Target, a thioredoxin domain-containing protein from Microbacterium chengjingii (possibly a single domain of it): MKLVLYTSAFCAPCAAARRAVADVQNLVPWVTSIERDVVAHETHAEADGISSTPTLLILSPSGREVFRAEGAPRTDQLLTAVALHRDAA

Starting antibody Fv: VH: QVHLVQSGAEVKEPGSSVTVSCKASGGTFSKSIFSWVRQAPGQGLEWMGGILPAFGSATSAQRFQGRVTFTADESTTTVYMDLSSLRSDDTAVYYCAREAVLYERSRGFRLFSYFDSWGQGTLVTVSS VL: EIVMTQSPATLSLSSGERATLSCRASRSDINNVAWYQQKPGQAPRLLIYDISKRATGFSARFAGSGSGTEFTLTISSLQSEDSAIYYCQQASVGDPLTFGQGTKVEIK

Residues marked HC or LC belong to the antibody's heavy or light chain, numbered sequentially along each, and all others belong to the target. The site spans a strand (Phe67 to Glu70), a loop carrying Pro73 and Arg74, and a helix running from Asp76 past Ala83. At the start, HC CDR3 lies along the strand, LC CDR3 meets the loop, and HC CDR1 and CDR2 face the helix.

Every structure and outcome here is a computed prediction, with no bench measurement behind it. Each mutant is made from the reference, the best design so far, and compared with it.

The first mutant has asparagine in place of HC Ile33, which packs on Asp76; leucine in place of HC Phe55, which covers Val28, Leu79 and Ala83; and arginine in place of HC Phe109, which lies against Arg68 and pairs backbones with Glu70. It is predicted to bind more weakly than the reference. No reliable pose emerges, possibly because too much nonpolar surface goes at once.

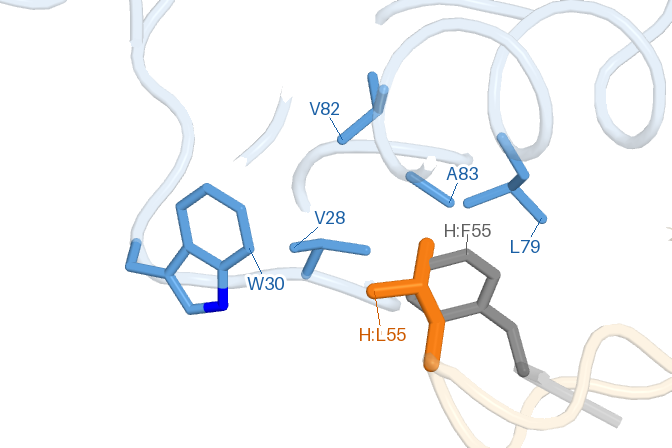
Leucine in place of HC Phe55 near target Val28, Leu79 and Ala83, with the old side chain gray, the new one orange and the target blue. These views use one predicted model apiece and draw its polar contacts as dashes; only those that persist from model to model count as bonds in the text.

The next has tyrosine in place of HC Leu102, which has no steady contact; asparagine in place of HC Arg110, which forms a salt bridge with Glu70; and isoleucine in place of LC Val93, which rests on Gly71, Ala72 and Pro73. Predicted binding is neither tighter nor looser. LC Ile93 keeps those contacts, HC Tyr102 finds no steady partner and HC Asn110 only grazes Glu70, so the salt bridge seems dispensable.

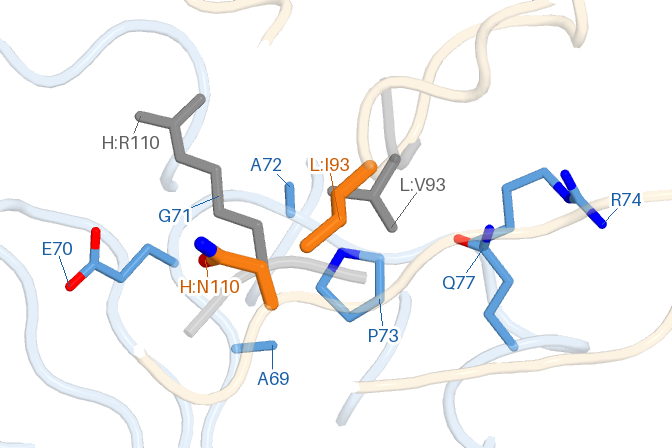
LC Ile93 and HC Asn110 beside target Glu70 to Arg74.

Another mutant puts asparagine in place of HC Phe109 on the strand, tyrosine in place of LC Val93 on the loop, and leucine in place of LC Gly94, whose backbone bonds to Ala72. The set is a predicted setback, and its pose is uncertain. Losing the ring or crowding the glycine's backbone contact could be responsible.

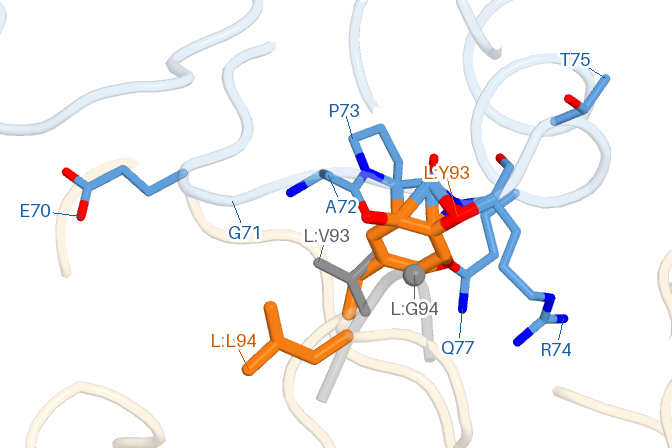
LC Tyr93 and LC Leu94 beside target Gly71 to Arg74.

Next come threonine in place of HC Gly108, which brushes Glu70; tyrosine in place of HC Phe109, beside Arg68; and arginine in place of HC Leu111, which packs on Phe67 and Ala69. Together they count as neutral for predicted binding. The antibody docks differently, with HC Thr108 on Leu27, HC Tyr109 on Pro29, and HC Arg111 against Ala83 and the like-charged Arg86. The tie therefore says little about what the strand tolerates.

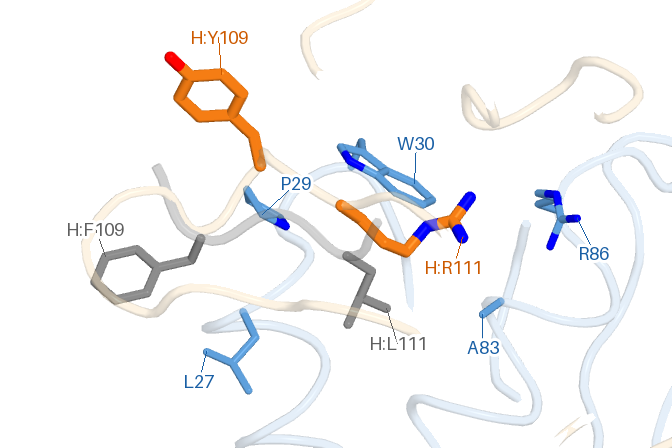
HC Arg111 and HC Tyr109 near target Pro29, Ala83 and Arg86, with the old binder laid onto the new pose.

A further mutant carries tryptophan in place of HC Phe55, over Leu79; asparagine in place of HC Glu99, which pairs with Arg74 but lies near the acidic Asp76; and proline in place of HC Leu111, on Phe67. It is expected to bind more weakly and has no dependable pose. Proline may distort CDR3, though the bulkier ring and lost charge are also candidates.

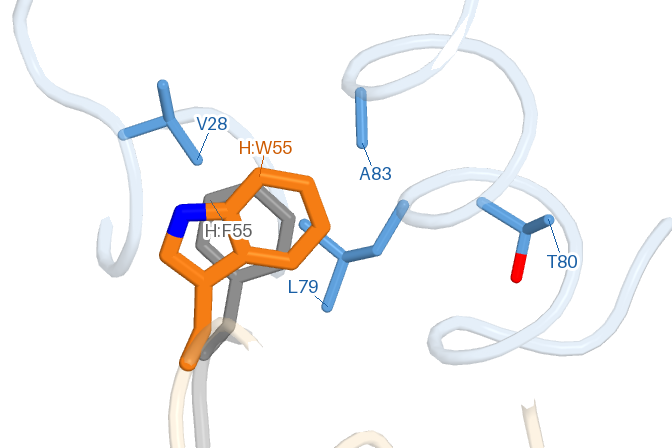
HC Trp55 near target Val28, Leu79 and Ala83, laid onto the earlier pose.

Threonine in place of HC Leu52, which packs on Leu79, comes with isoleucine in place of LC Val93, on the loop, and tryptophan in place of LC Asp95, at the edge of Arg74. The predicted result is a looser binder, with placement unresolved. LC Ile93 was tolerated earlier, so suspicion falls on the other mutations.

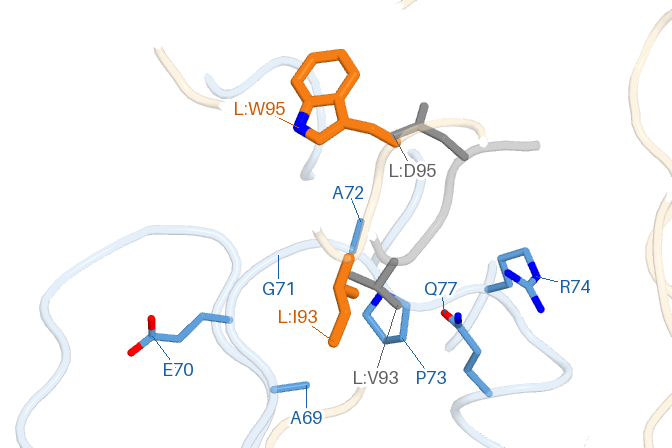
LC Ile93 and LC Trp95 near target Ala72, Pro73 and Arg74.

The following mutant has glutamate in place of HC Ile33, against Asp76; methionine in place of HC Leu111, against Phe67 and Ala69; and aspartate in place of LC Val93, against Pro73. This is a setback for modelled binding. No clear pose forms, but one new acid would plausibly repel Asp76 and the other face a nonpolar stretch of loop.

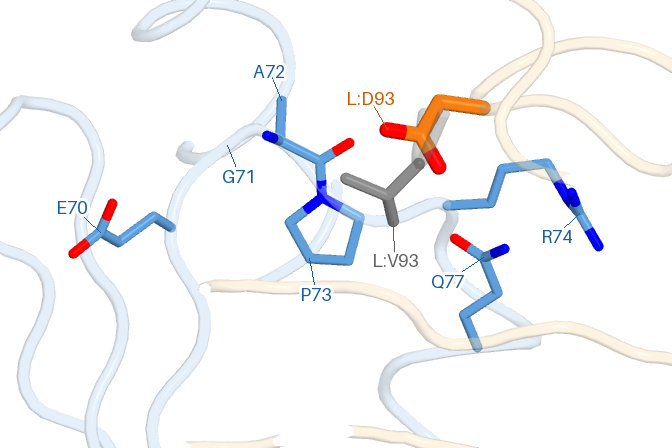
LC Asp93 beside target Gly71, Ala72 and Pro73.

Leucines in place of HC Lys31 and HC Ile33, which touch Ala83 and Asp76 respectively, accompany aspartate in place of HC Phe109, on the strand. The combination is a predicted loser with no settled pose. Trading a ring for an acid near Glu70 is one possible cause.

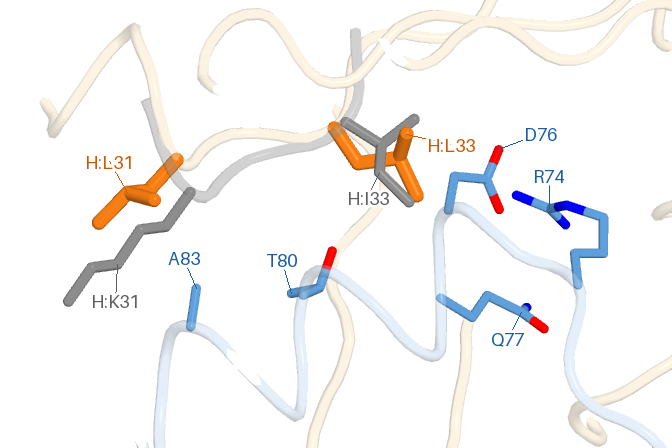
HC Leu31 and HC Leu33 near target Asp76, Thr80 and Ala83.

Another set is valine in place of HC Phe55, over Leu79; leucine in place of HC Val101, which skims Gln77; and arginine in place of HC Tyr103, which packs on Phe67. The mutant is predicted to bind more weakly and cannot be placed reliably. Valine may be too short to span the patch that phenylalanine covers.

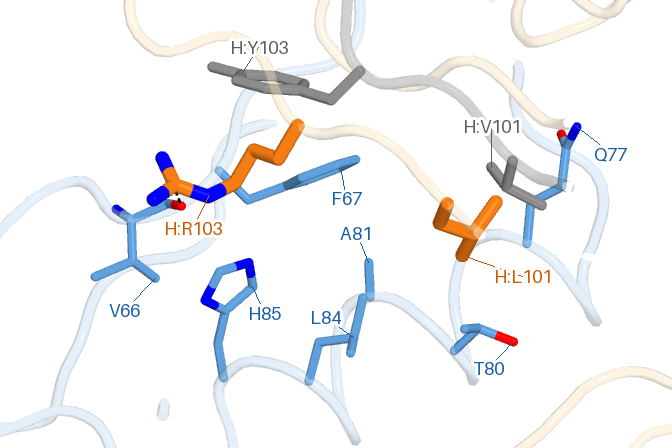
HC Arg103 and HC Leu101 near target Phe67, Gln77 and Leu84.

In CDR1, arginine goes in place of HC Lys31, on Ala83, and proline in place of HC Ile33, on Asp76. The pair makes a tighter predicted binder, which becomes the reference. HC Arg31 keeps Ala83 and forms a salt bridge with Asp87, despite also lying against Arg86, while HC Pro33 packs on Thr80. HC Phe55 gains Val82 and HC Val101 gains Leu84. Broader helix coverage may outweigh losing the links from HC Glu99 to Arg74 and HC Ser113 to Gln77, and HC Glu99 also escapes Asp76.

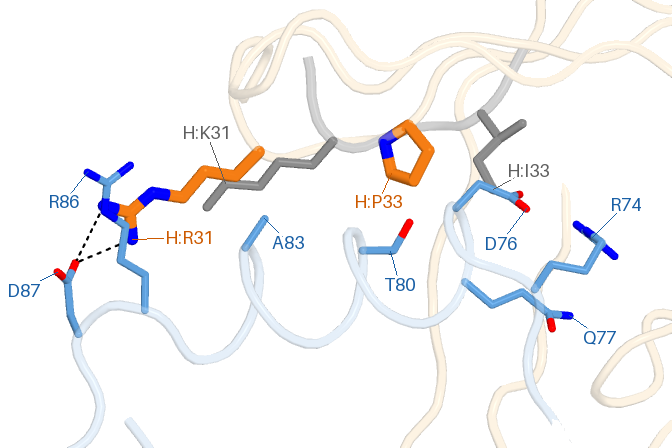
HC Arg31 and HC Pro33 near target Thr80, Ala83, Arg86 and Asp87.

A single mutation follows, proline in place of HC Thr59, which packs on Asp76. It is a predicted setback and leaves the pose in doubt. Proline lacks both a hydroxyl and a backbone NH, and may disturb the shape of CDR2.

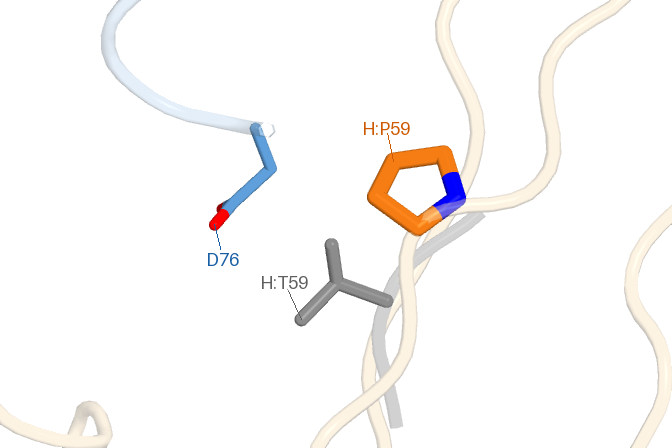
HC Pro59 near target Asp76.

Leucine in place of HC Phe55, on Val28, Leu79, Val82 and Ala83, is now combined with glutamate in place of LC Asp95, which has a backbone hydrogen bond with Arg74, and serine in place of LC Pro96, which grazes it. This mutant loses by a wide margin in predicted binding and has no trustworthy pose. A smaller cover on the hydrophobic patch or a more flexible LC CDR3 could contribute.

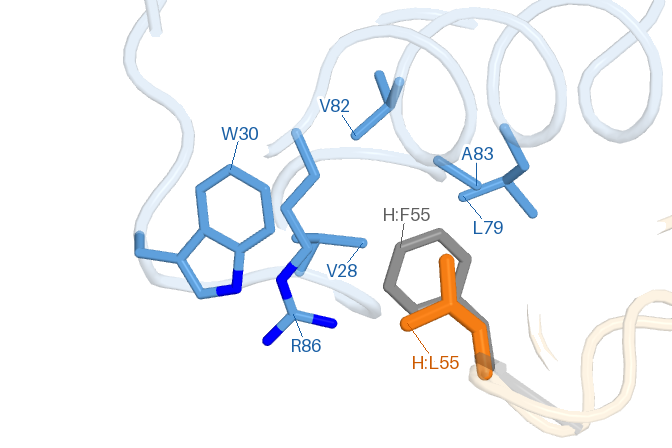
HC Leu55 near target Val28, Leu79 and Val82, laid onto the earlier pose.

The next mutant restores isoleucine in place of HC Pro33, on Thr80, and adds tyrosine in place of HC Leu102, still without steady contact, and phenylalanine in place of HC Leu111, on Phe67 and Gln77. It is predicted to bind more strongly and becomes the reference. In a shifted pose, HC Phe111 also reaches Ala69, Pro73 and Ala81, HC Ile33 spans Asp76 and Thr80, and HC Tyr102 remains unengaged. HC Glu99 regains Arg74 and HC Phe109 its backbone bond to Glu70, while HC Arg31 leaves Arg86 and Asp87. The ring may fill the space between strand and helix better, though it is not tested alone.

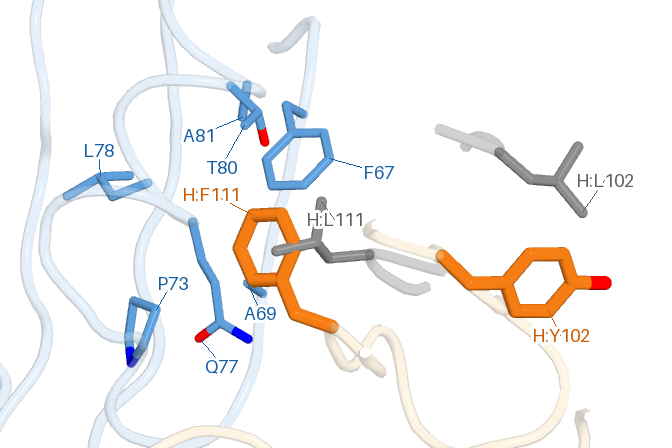
HC Phe111 and HC Tyr102 with target Phe67, Ala69, Pro73 and Gln77.

Threonine then goes in place of HC Ser57, which lightly touches Leu27, Thr75, Asp76 and Leu79. This makes the predicted binding tighter, and the mutant is the new reference. HC Thr57 only brushes Leu79, so contacts do not explain the gain; its branched side chain might steady CDR2.

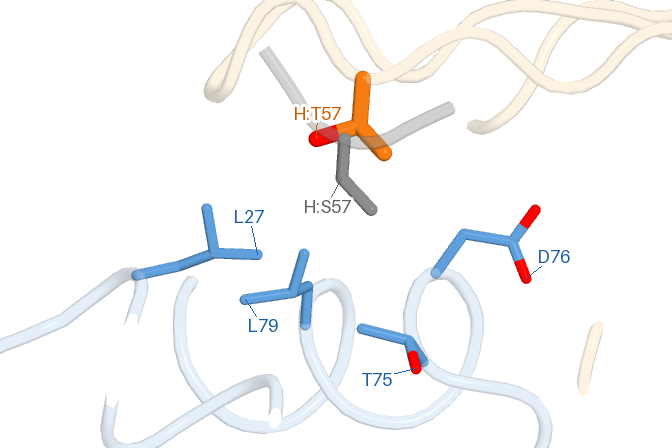
HC Thr57 near target Leu27, Asp76 and Leu79.

Histidine in place of HC Tyr103 and isoleucine in place of HC Phe115, neither position now in steady contact, join tyrosine in place of LC Val93, on Ala72 and Pro73. The set is a predicted improvement and is carried forward. LC Tyr93 reaches Ala12 and Pro13, while the new HC residues stay unengaged. HC Ile33 adds Gln77, and HC Arg110 loses its salt bridge. The new patch may help, although the same tyrosine appeared in a weaker mutant with different partners.

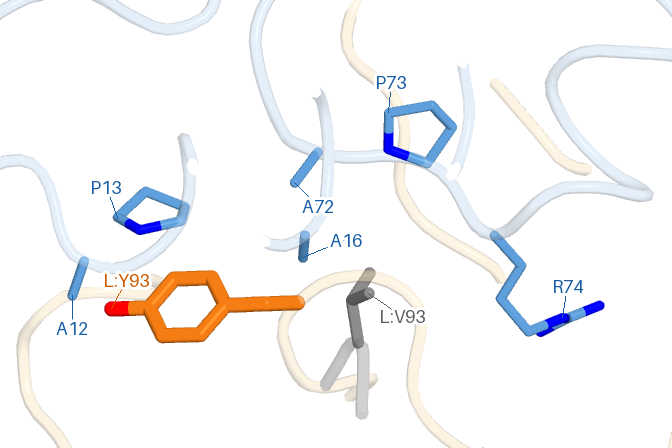
LC Tyr93 near target Ala12, Pro13 and Pro73.

Glutamines go in place of HC Leu52, on Asp76, Leu79 and Thr80, and HC Glu99, paired with Arg74. With them comes leucine in place of HC Phe109, which packs on Phe67 and Ala69 and pairs backbones with Arg68 and Glu70. The mutant is a heavy loser in predicted binding, with no credible pose. It probably weakens the hold on helix, loop and strand together.

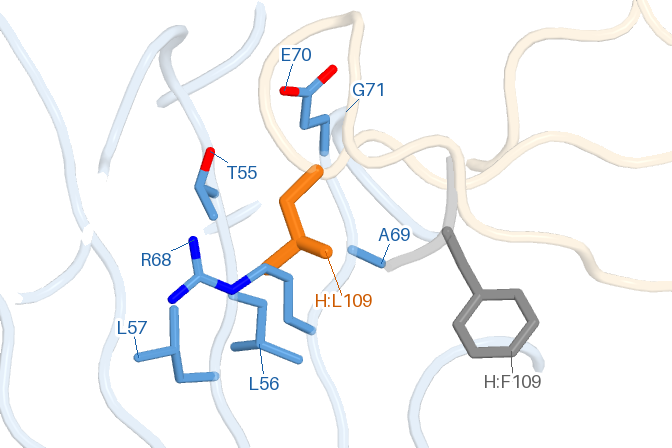
HC Leu109 along target Arg68 to Glu70, laid onto the earlier pose.

Alanine in place of HC Pro53, which has no steady contact, is paired with leucine in place of HC Phe111, which sits among Leu56, Phe67, Ala69, Gly71, Pro73 and Gln77 and bonds to the Glu70 backbone. The mutant is predicted to bind far more weakly. The pose shifts, leaving HC Leu111 on just Phe67, Gln77 and Thr80. HC His103 picks up Phe67, but HC Arg31 and HC Ile33 lose helix contacts. Leucine probably underfills the pocket, though HC Ala53 could also loosen CDR2.

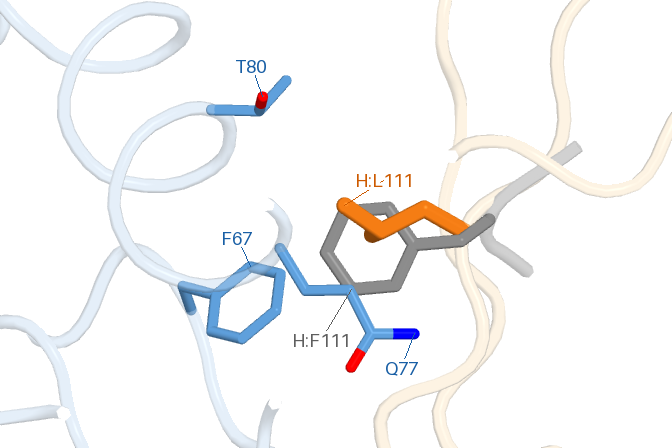
HC Leu111 near target Phe67, Gln77 and Thr80, with the old binder laid onto the new pose.

The best design carries HC Arg31, Thr57, Tyr102, His103, Phe111 and Ile115, plus LC Tyr93. It is predicted to bind far better than the start, with a confidently modelled interface.

Final sequence: VH: QVHLVQSGAEVKEPGSSVTVSCKASGGTFSRSIFSWVRQAPGQGLEWMGGILPAFGTATSAQRFQGRVTFTADESTTTVYMDLSSLRSDDTAVYYCAREAVYHERSRGFRFFSYIDSWGQGTLVTVSS VL: EIVMTQSPATLSLSSGERATLSCRASRSDINNVAWYQQKPGQAPRLLIYDISKRATGFSARFAGSGSGTEFTLTISSLQSEDSAIYYCQQASYGDPLTFGQGTKVEIK

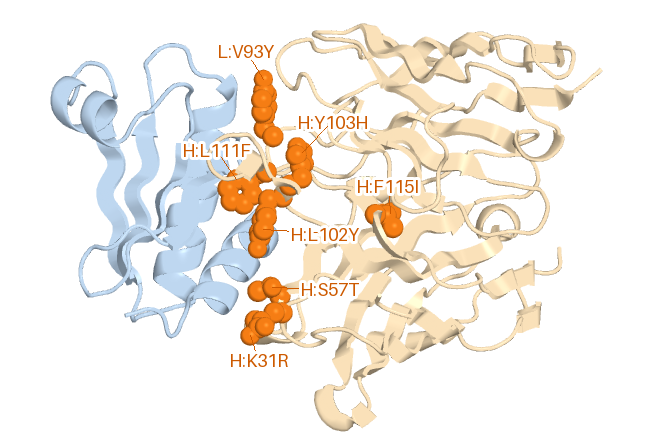
The final complex, with the target pale blue, the binder pale orange and side chains that differ from the start as orange spheres.

The predictions favor aromatic packing on this target: phenylalanine at HC 111 between strand and helix, at HC 109 along Phe67 and Ala69, and at HC 55 over Val28, Leu79 and Ala83. Nonpolar side chains at HC 33, 52 and 101 cover the helix, with threonine at HC 57 and arginine at HC 31 flanking them. Tyrosine at LC 93 extends the interface to Ala12 and Pro13.

The favored polar contacts are backbone pairing with Arg68 and Glu70, the bond from LC Gly94 to Ala72, and HC Glu99 and HC Ser113 meeting Arg74. A salt bridge to Glu70 appears optional. The predictions disfavor proline at HC 59 and, less certainly because those mutations come in groups, smaller or polar replacements for the main packing residues and acids facing Asp76 or Pro73.